Client: I have a nanobody aimed at a helical surface that mixes acidic side chains, arginines, polar amides and a small greasy patch. How does one binder satisfy all of that at once?

Consultant: By dividing the work. Positive or hydrogen-bonding groups can answer the acids, while an aromatic side chain can cover the greasy patch. The difficulty is that these features sit close together, so a residue that suits one may crowd or repel its neighbour.

Client: The target is the ESAT-6-like protein from Corynebacterium. Here are the two chains, each numbered sequentially from its first residue.
Target sequence: MSQLFRTESDVMLATAGQVDGTNDEVQAELNRLRGVVDSVRGSWAGQAQVSFDALMNRWNDSARQLQEALNSISENIRHNAQSFENTEADNSQSFNAVGAGDGAGLAL
Starting nanobody: QVQLQESGGGLVQPGGSLRLSCAASGSTSSIYRMGWYRQVPGKERELVATINIHDSITFADSARGRFTISRGNAKNTVYLQMNNLKPEDTAVYYCWSGPRSGFQDQTWGQGTQVTVSS

Predicted starting complex, target first:
């Protein structure tokens, strides 16, 4: 029972790590693309350059929001893993009390 | 503000090994992830490897199996061990760090040259 529930918490932590890996790969692609776009910035002048810089600022804000969303997903998974472990500790304590009192238990 | 200092680049023969180091200073408590990118002249900067504060590691396909990444005990230093080096690994290697949030707040080192040549 305890080993089974700890295994599920371990799966949650592994999943959070996979989300972090996806986030890192997405961020690497965004960095690569920014480099491509930045390479052409010097070819523009005047108002075209001002408009380009404004677009790049909006692009950066969108990239930031994407990074924050993926970080929030992995944080939530890690938080849920901790909550799952706390619930399992409370359940073990409840089973111990029930076992001392009447011996009835619930499998799962 | 975070500053990154790379070291360990150089010339090495094919099949050889090299270890890169990167030390972070300044506002290092904001660092959520660190790692390495590389750039071959005429190409875009590409990911090599990253490690975050939970020790989750990401490798590019070209590095997987040959490179390892680790952090020092103080967690402000990251190491890239590169084994079985090939001529296509020749590039400028950049240390990189980023906070949990704030894509624009990532920091780059000045780069260290790695050359794999007979």
């Amino acid at each position: 029972m305890s080993q089974l529930f700890r295994t599920e918490s371990d799966v949650m932590l592994a999943t959070a790590g996979q989300v972090d890996g996806t986030n890192d790969e997405v961020q690497a692609e965004l960095n690569r693309l920014r480099g491509v776009v930045d390479s052409v910035r010097g070819s523009w002048a005047g108002q075209a350059q001002v408009s380009f810089d404004a677009l790049m600022n909006r692009w950066n804000d969108s990239a930031r929001q994407l990074q924050e969303a993926l970080n929030s997903i992995s944080e939530n998974i890690r938080h849920n893993a901790q909550s799952f472990e706390n619930t399992e500790a409370d359940n073990s304590q409840s089973f111990n009390a029930v076992g001392a009192g009447d011996g009835a238990g619930l499998a799962l | 503000q975070v500053q990154l200092q790379e070291s360990g680049g150089g010339l090495v023969q094919p099949g050889g090994s090299l270890r890169l180091s990167c030390a972070a200073s300044g506002s290092t408590s904001s660092i959520y992830r660190m790692g390495w990118y590389r750039q071959v002249p005429g190409k875009e900067r590409e990911l090599v490897a990253t490690i975050n504060i939970h020790d989750s590691i990401t490798f590019a396909d070209s590095a997987r199996g040959r490179f390892t990444i680790s952090r020092g005990n103080a967690k402000n230093t990251v190491y890239l061990q590169m084994n079985n080096l090939k001529p296509e690994d020749t590039a400028v290697y950049y240390c990189w760090s980023g906070p949990r949030s704030g894509f624009q707040d990532q920091t780059w080192g000045q780069g260290t040259q790695v050359t794999v040549s007979s």

Consultant: Keep in mind that everything here, structures and binding outcomes alike, is computed; none of it is measured. In the starting model, the binder's Arg33 forms a salt bridge with target Asp24, and its Phe103 lies over a patch that includes target Leu30, Trp59 and Ala63. Thr50, Asn52 and Thr58, all in CDR2, hydrogen-bond to target Asp20 or Asp24.

Client: The first round changes CDR3, with the mutation Arg100 to Ser. Arg100 makes a salt bridge with target Glu75, rests against Asn71 and Glu75, and gives a backbone hydrogen bond to Asn71. What's the verdict?

Consultant: Unfavourable, with much weaker binding predicted, so the starting design remains the incumbent. Ser100 can't be placed with confidence. The likely reason is charge: serine has none to offer Glu75.

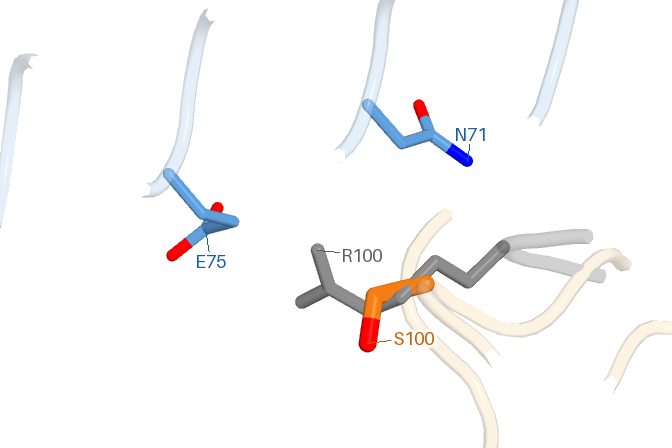
Arg100 to Ser, with the old side chain in gray, the new one in orange and target residues Asn71 and Glu75 in blue. These views use one predicted model apiece and draw its polar contacts as dashes; only those that persist from model to model count as bonds in the text.

Client: Next door in CDR3, take Ser101 to Gly. Ser101 sits against target Glu68. Does the mutation render the binder less effective at binding the target?

Consultant: No, it is predicted to be more effective, and Gly101 is carried forward in a new incumbent. The glycine only grazes target Gln67, Glu68 and Asn71. Elsewhere, binder Tyr32 now lies against Asn71 and Glu75, and Glu44 against Gly35. Losing a side chain may let the surfaces settle better, though the contacts don't prove it.

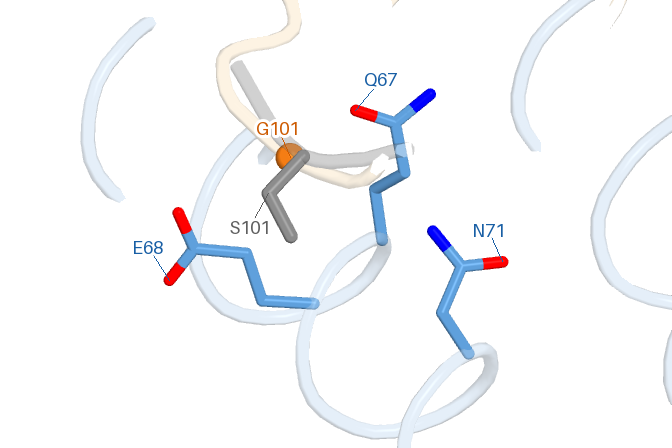
Ser101 to Gly, shown with target residues Gln67, Glu68 and Asn71.

Client: This round pairs two mutations: Asn52 to Leu in CDR2 and Gly102 to Ser in CDR3. Asn52 hydrogen-bonds to target Asp20, while Gly102 lightly touches Arg64, Gln67 and Glu68. Does the double variant bind more tightly than the incumbent?

Consultant: No; binding is predicted to be much weaker, and neither change is kept. Neither new residue has a trustworthy position. Leucine's side chain can't hydrogen-bond to Asp20, which may contribute, but the pair can't be separated.

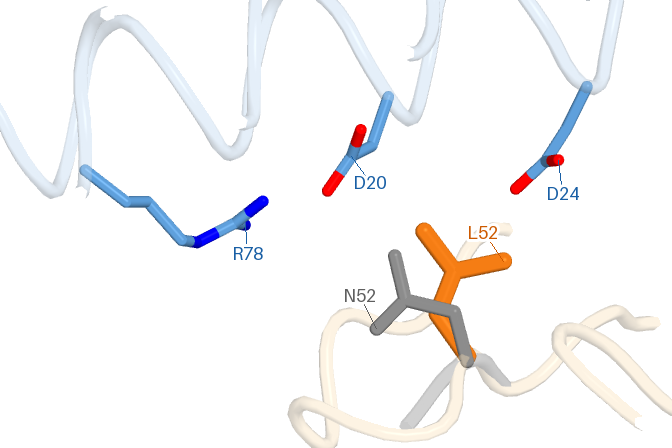
Asn52 to Leu, laid onto the earlier design's pose, with target residues Asp20, Asp24 and Arg78.

Client: Then Gly102 to Leu alone, starting from the same light contacts with target Arg64, Gln67 and Glu68. What's the verdict?

Consultant: Unfavourable, with weaker binding predicted; the glycine stays. Leu102 makes only slight contact with Arg64 and Glu68. Meanwhile Tyr32 comes away from Asn71 and Glu75, and Arg100 loses its backbone hydrogen bond to Asn71. Leucine's bulk probably disturbs its surroundings more than it contributes.

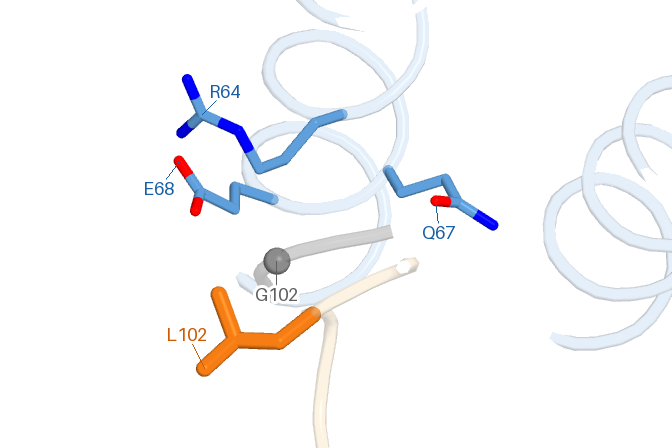
Gly102 to Leu, shown with target residues Arg64, Gln67 and Glu68.

Client: In CDR1, Tyr32 to Leu. Tyr32 lies against target Asn71 and Glu75 and hydrogen-bonds to Glu75. Does losing the tyrosine make the binder less effective?

Consultant: Yes, far less effective by prediction, so Tyr32 stays. Leu32 has no reliable placement. Leucine has neither the aromatic ring nor the hydroxyl, so it can't replace the hydrogen bond to Glu75.

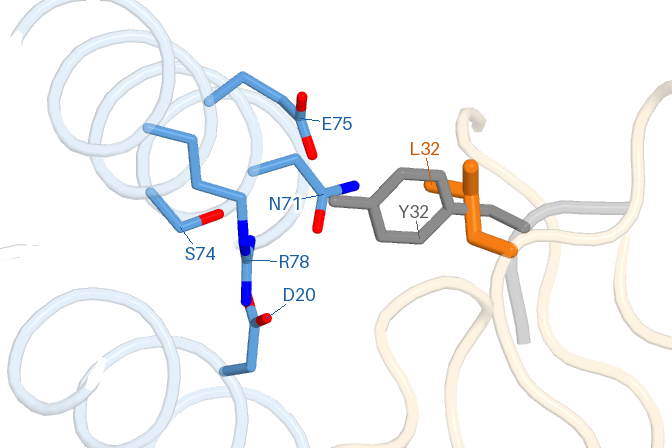
Tyr32 to Leu, shown with target residues Asp20, Asn71, Ser74, Glu75 and Arg78.

Client: Back to CDR2 for Asn52 to Trp. The asparagine still has its hydrogen bond to target Asp20. With respect to the target, does this variant bind more tightly than the incumbent?

Consultant: Yes, tighter binding is predicted, and Trp52 enters the new incumbent. It spreads over target Asp20, Asn23, Asp24 and Asn71 and hydrogen-bonds to Asp24. Arg33 gains a hydrogen bond to Gln27 but loses the one to Asn71, His54 gains one to Asp20, and Tyr32 gives up its packing on Asn71 and Glu75. A large aromatic that can also hydrogen-bond probably suits this polar, acidic surface better than a small amide.

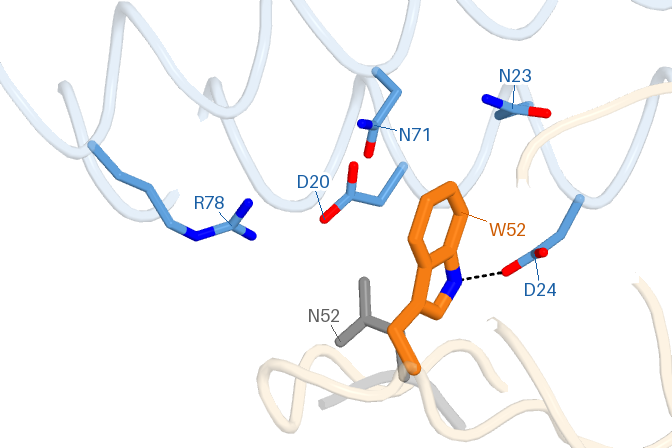
Asn52 to Trp, shown with target residues Asp20, Asn23, Asp24, Asn71 and Arg78.

Client: Another pair, both in CDR3: Trp96 to Glu and Gly101 to Tyr. Trp96 rests on target Gln27, and Gly101 skims Arg64 and Gln67. What's the verdict?

Consultant: Unfavourable, with much weaker binding predicted; both changes are dropped. The binder shifts on the target. Glu96 finds no lasting contact, Tyr101 lies against Arg64, and Arg33 loses its salt bridge with Asp24. Glutamate gives up the tryptophan's broad ring, but the blame can't be divided between the two.

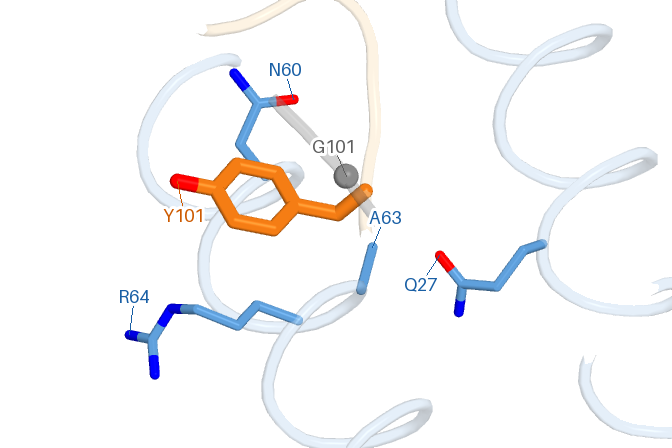
Gly101 to Tyr, with the old binder laid onto the new pose and target residues Gln27, Asn60, Ala63 and Arg64.

Client: Try Gly101 to His by itself, then, replacing the same slight contacts with target Arg64 and Gln67. Is the binder less effective?

Consultant: Yes, much less effective by prediction, and Gly101 stays. His101 can't be positioned reliably. The bulk of the imidazole ring is a plausible culprit, since the smallest residue is preferred here.

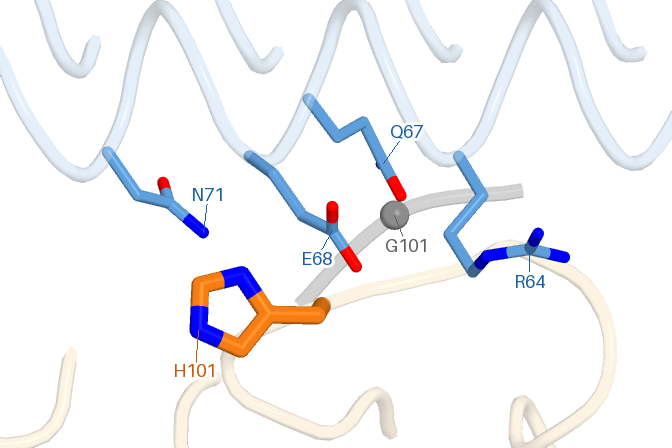
Gly101 to His, shown with target residues Arg64, Gln67, Glu68 and Asn71.

Client: Now CDR2 again, with Thr58 to Asp. Thr58 both hydrogen-bonds to target Asp24 and sits against it. Does the aspartate variant bind more tightly than the incumbent?

Consultant: No; much weaker binding is predicted, so the threonine remains. Asp58 has no dependable pose. Putting a negative charge beside Asp24, itself negative, probably causes repulsion.

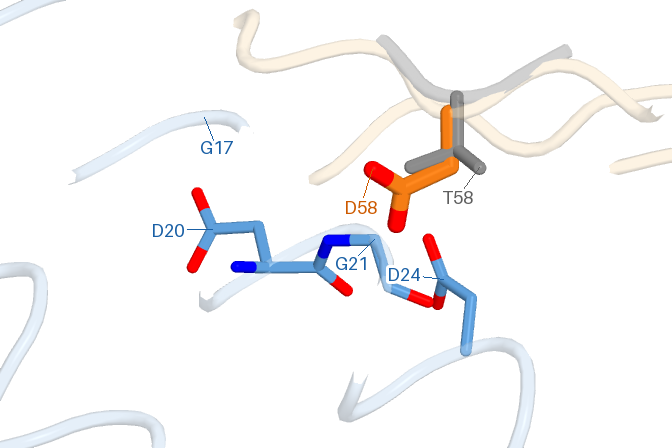
Thr58 to Asp, laid onto the earlier design's pose, with target residues Gly17, Asp20, Gly21 and Asp24.

Client: What about removing the polarity instead, with Thr58 to Leu? The contacts at stake are the same ones with target Asp24. What's the verdict?

Consultant: Unfavourable again, with much weaker binding predicted and Thr58 retained. Leu58 isn't placed with confidence either. Its side chain avoids the added charge but can't hydrogen-bond to Asp24, which is the likely cost.

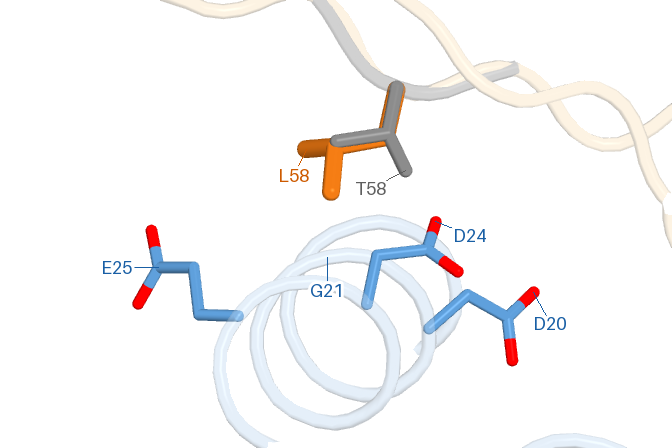
Thr58 to Leu, laid onto the earlier design's pose, with target residues Asp20, Gly21, Asp24 and Glu25.

Client: Consider Trp52 to Met. The tryptophan covers target Asp20, Asn23, Asp24 and Asn71 and hydrogen-bonds to Asp24. Does methionine there make the binder less effective?

Consultant: Yes, far less effective by prediction, and Trp52 holds its place. Met52 can't be located with confidence. Methionine is greasy and fairly long, but it lacks the aromatic surface and the hydrogen bond, so hydrophobicity alone seems insufficient.

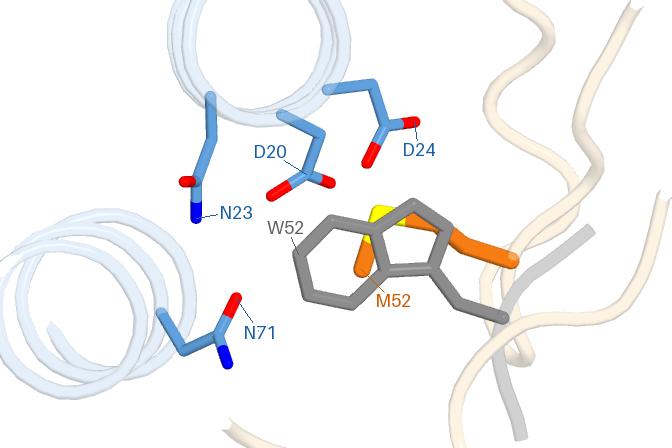
Trp52 to Met, shown with target residues Asp20, Asn23, Asp24 and Asn71.

Client: In CDR3, Phe103 to His. Phe103 packs against target Leu30, Arg34, Met56, Trp59, Asn60 and Ala63, and its backbone hydrogen-bonds to Asn60. Does the histidine variant bind more tightly than the incumbent?

Consultant: No; binding is predicted to be much weaker, so Phe103 stays. His103 makes only faint contact with Gln27, Asn60, Ala63, Arg64 and Gln67. Gln104 also loses its hydrogen bonds to Asn57 and Asn60. Histidine is probably too polar to replace phenylalanine over this largely greasy patch.

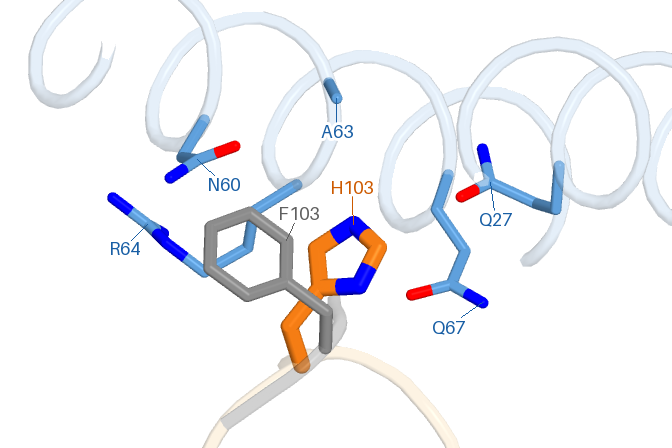
Phe103 to His, with the old binder laid onto the new pose and target residues Gln27, Asn60, Ala63, Arg64 and Gln67.

Client: Gly102 to Leu comes up again, now with Trp52 in place. This time the glycine's backbone hydrogen-bonds to target Gln27 and Gln67. What's the verdict?

Consultant: Unfavourable, with weaker binding predicted, so Gly102 is kept again. Leu102 packs against Arg64, but the backbone hydrogen bonds to Gln27 and Gln67 are gone, as is Phe103's to Asn60. Trp52 also leaves Asn71. As before, the added bulk seems to cost more than it brings.

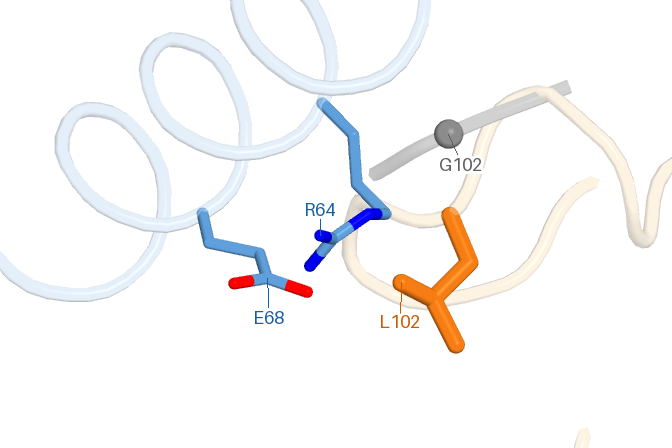
Gly102 to Leu, with the old binder laid onto the new pose and target residues Arg64 and Glu68.

Client: Asp105 to Asn, also in CDR3, removes a charge. Asp105 has no steady contact with the target. Does this render the binder less effective?

Consultant: Yes, less effective by prediction, and Asp105 remains. Asn105 makes no steady contact either. Other residues change: Tyr32 loses its hydrogen bond to Glu75, and Phe103 its backbone one to Asn60. Nothing at position 105 itself explains the result.

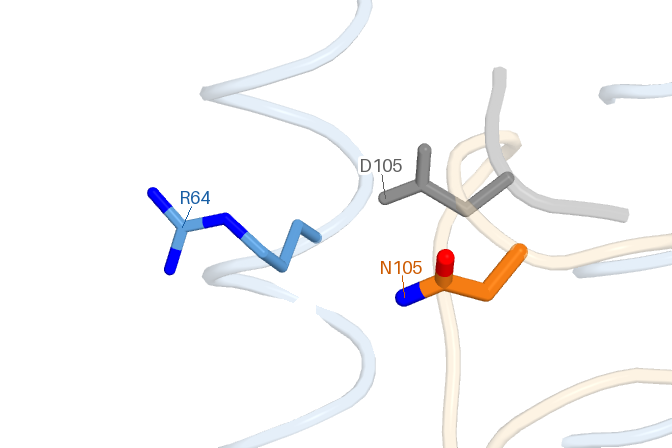
Asp105 to Asn, shown with target residue Arg64.

Client: Two mutations together: His54 to Tyr in CDR2 and Gln104 to Ser in CDR3. His54 hydrogen-bonds to target Asp20. Gln104 hydrogen-bonds to Asn57 and Asn60 and rests on Asn60. Does the pair bind more tightly than the incumbent?

Consultant: Yes, tighter binding is predicted, and both changes are carried forward. Tyr54 hydrogen-bonds to Asp20 and Asn71 and packs against Asp20 and Arg78. Ser104 keeps hydrogen bonds to Asn60 but loses the one to Asn57. There are costs, including Arg100's salt bridge with Glu75. The tyrosine's larger reach may help, but the pair doesn't show which mutation matters.

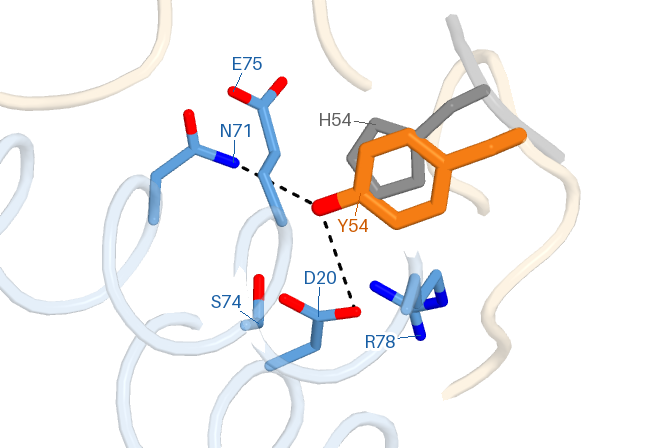
His54 to Tyr, shown with target residues Asp20, Asn71, Ser74, Glu75 and Arg78.

Client: Next, Arg33 to Lys in CDR1 with Tyr54 to Asp in CDR2. Arg33 has its salt bridge with target Asp24 and also contacts Gln27; Tyr54 has the contacts you just described. What's the verdict?

Consultant: Unfavourable, with much weaker binding predicted, and neither change is adopted. Neither residue is placed reliably. Lysine keeps the positive charge, whereas Asp54 would bring a negative one near Asp20, so repulsion is a reasonable suspicion. The pair leaves it unproven.

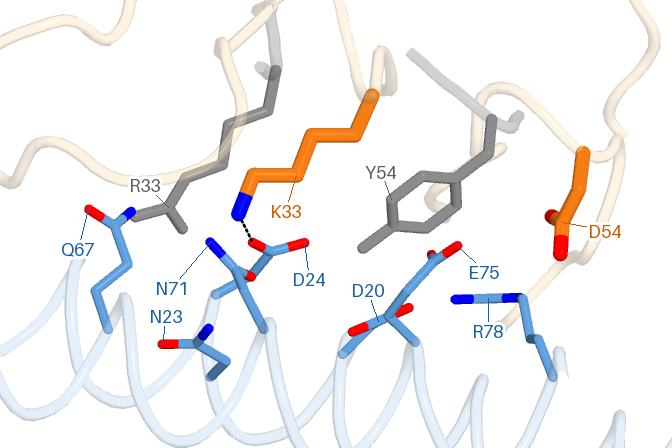
Tyr54 to Asp and Arg33 to Lys, shown with target residues Asp20, Asn23, Asp24, Gln67, Asn71, Glu75 and Arg78.

Client: And Tyr54 to Ser with Phe103 to Tyr? Tyr54 is as before, while Phe103 packs against target Leu30, Arg34, Trp59 and Asn60, with its backbone bonded to Asn60. Is this binder less effective?

Consultant: Yes, far less effective by prediction, so Tyr54 and Phe103 both stay. Ser54 keeps only its contact with Arg78. Tyr103's side chain hydrogen-bonds to the backbone of Leu30 and touches Leu30 and Ala63, but contact with Arg34, Trp59 and Asn60 is lost. Arg100 regains its salt bridge with Glu75, yet that doesn't rescue the prediction. Serine's small size may be part of the problem, though the two effects are entangled.

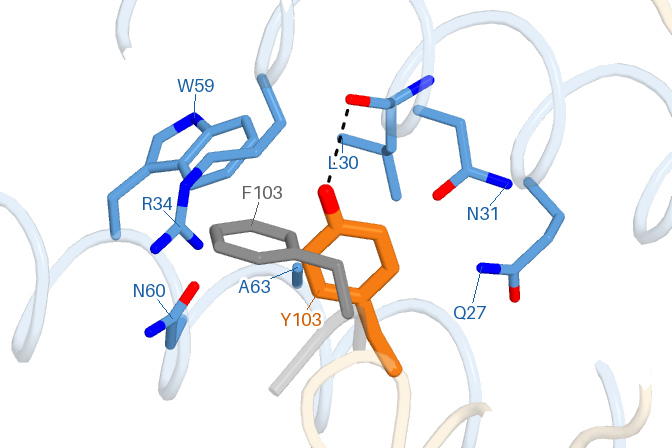
Phe103 to Tyr, shown with target residues Gln27, Leu30, Asn31, Arg34, Trp59, Asn60 and Ala63.

Client: Which design stands as the overall best?

Consultant: The one carrying Trp52, Tyr54, Gly101 and Ser104. It is predicted to bind far better than the starting nanobody.
Best design: QVQLQESGGGLVQPGGSLRLSCAASGSTSSIYRMGWYRQVPGKERELVATIWIYDSITFADSARGRFTISRGNAKNTVYLQMNNLKPEDTAVYYCWSGPRGGFSDQTWGQGTQVTVSS

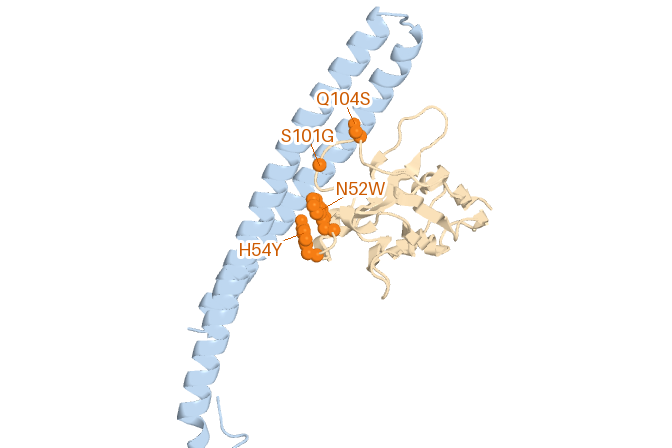
The whole final complex, with the target in pale blue, the binder in pale orange and the side chains that differ from the start as orange spheres.

Client: So what does this target want from a binder?

Consultant: Across its acidic stretch, the predictions favor a broad aromatic that can hydrogen-bond at position 52: Trp beats Asn and Met there. Thr58 should stay small and polar beside target Asp24, since both Asp and Leu fare much worse. Tyr54 looks useful near Asp20, Asn71 and Arg78, but it was only ever changed alongside another residue.

Client: And the charges and the greasy patch?

Consultant: Keep Arg100, which pairs with Glu75 at the start and with Glu68 in the final model. Arg33 makes a salt bridge with Asp24, but its replacement was never tested alone. Phe103 suits the patch around Leu30 and Trp59. Histidine is a poor substitute, and tyrosine is doubtful because it was tried only in a pair. Tyr32 clearly outperforms leucine in an early round, although it has no listed contact in the final model.

Client: What should I avoid?

Consultant: Bulk at positions 101 and 102, where glycine is favored: His101 fails alone and Leu102 fails in two backgrounds. Avoid new negative charge facing Asp20 and Asp24; the evidence is clean at position 58 and only suggestive at 54. Leave Asp105 alone too, even though its contacts don't say why. These are the predictions' preferences, and only an experiment can show whether the nanobody binds.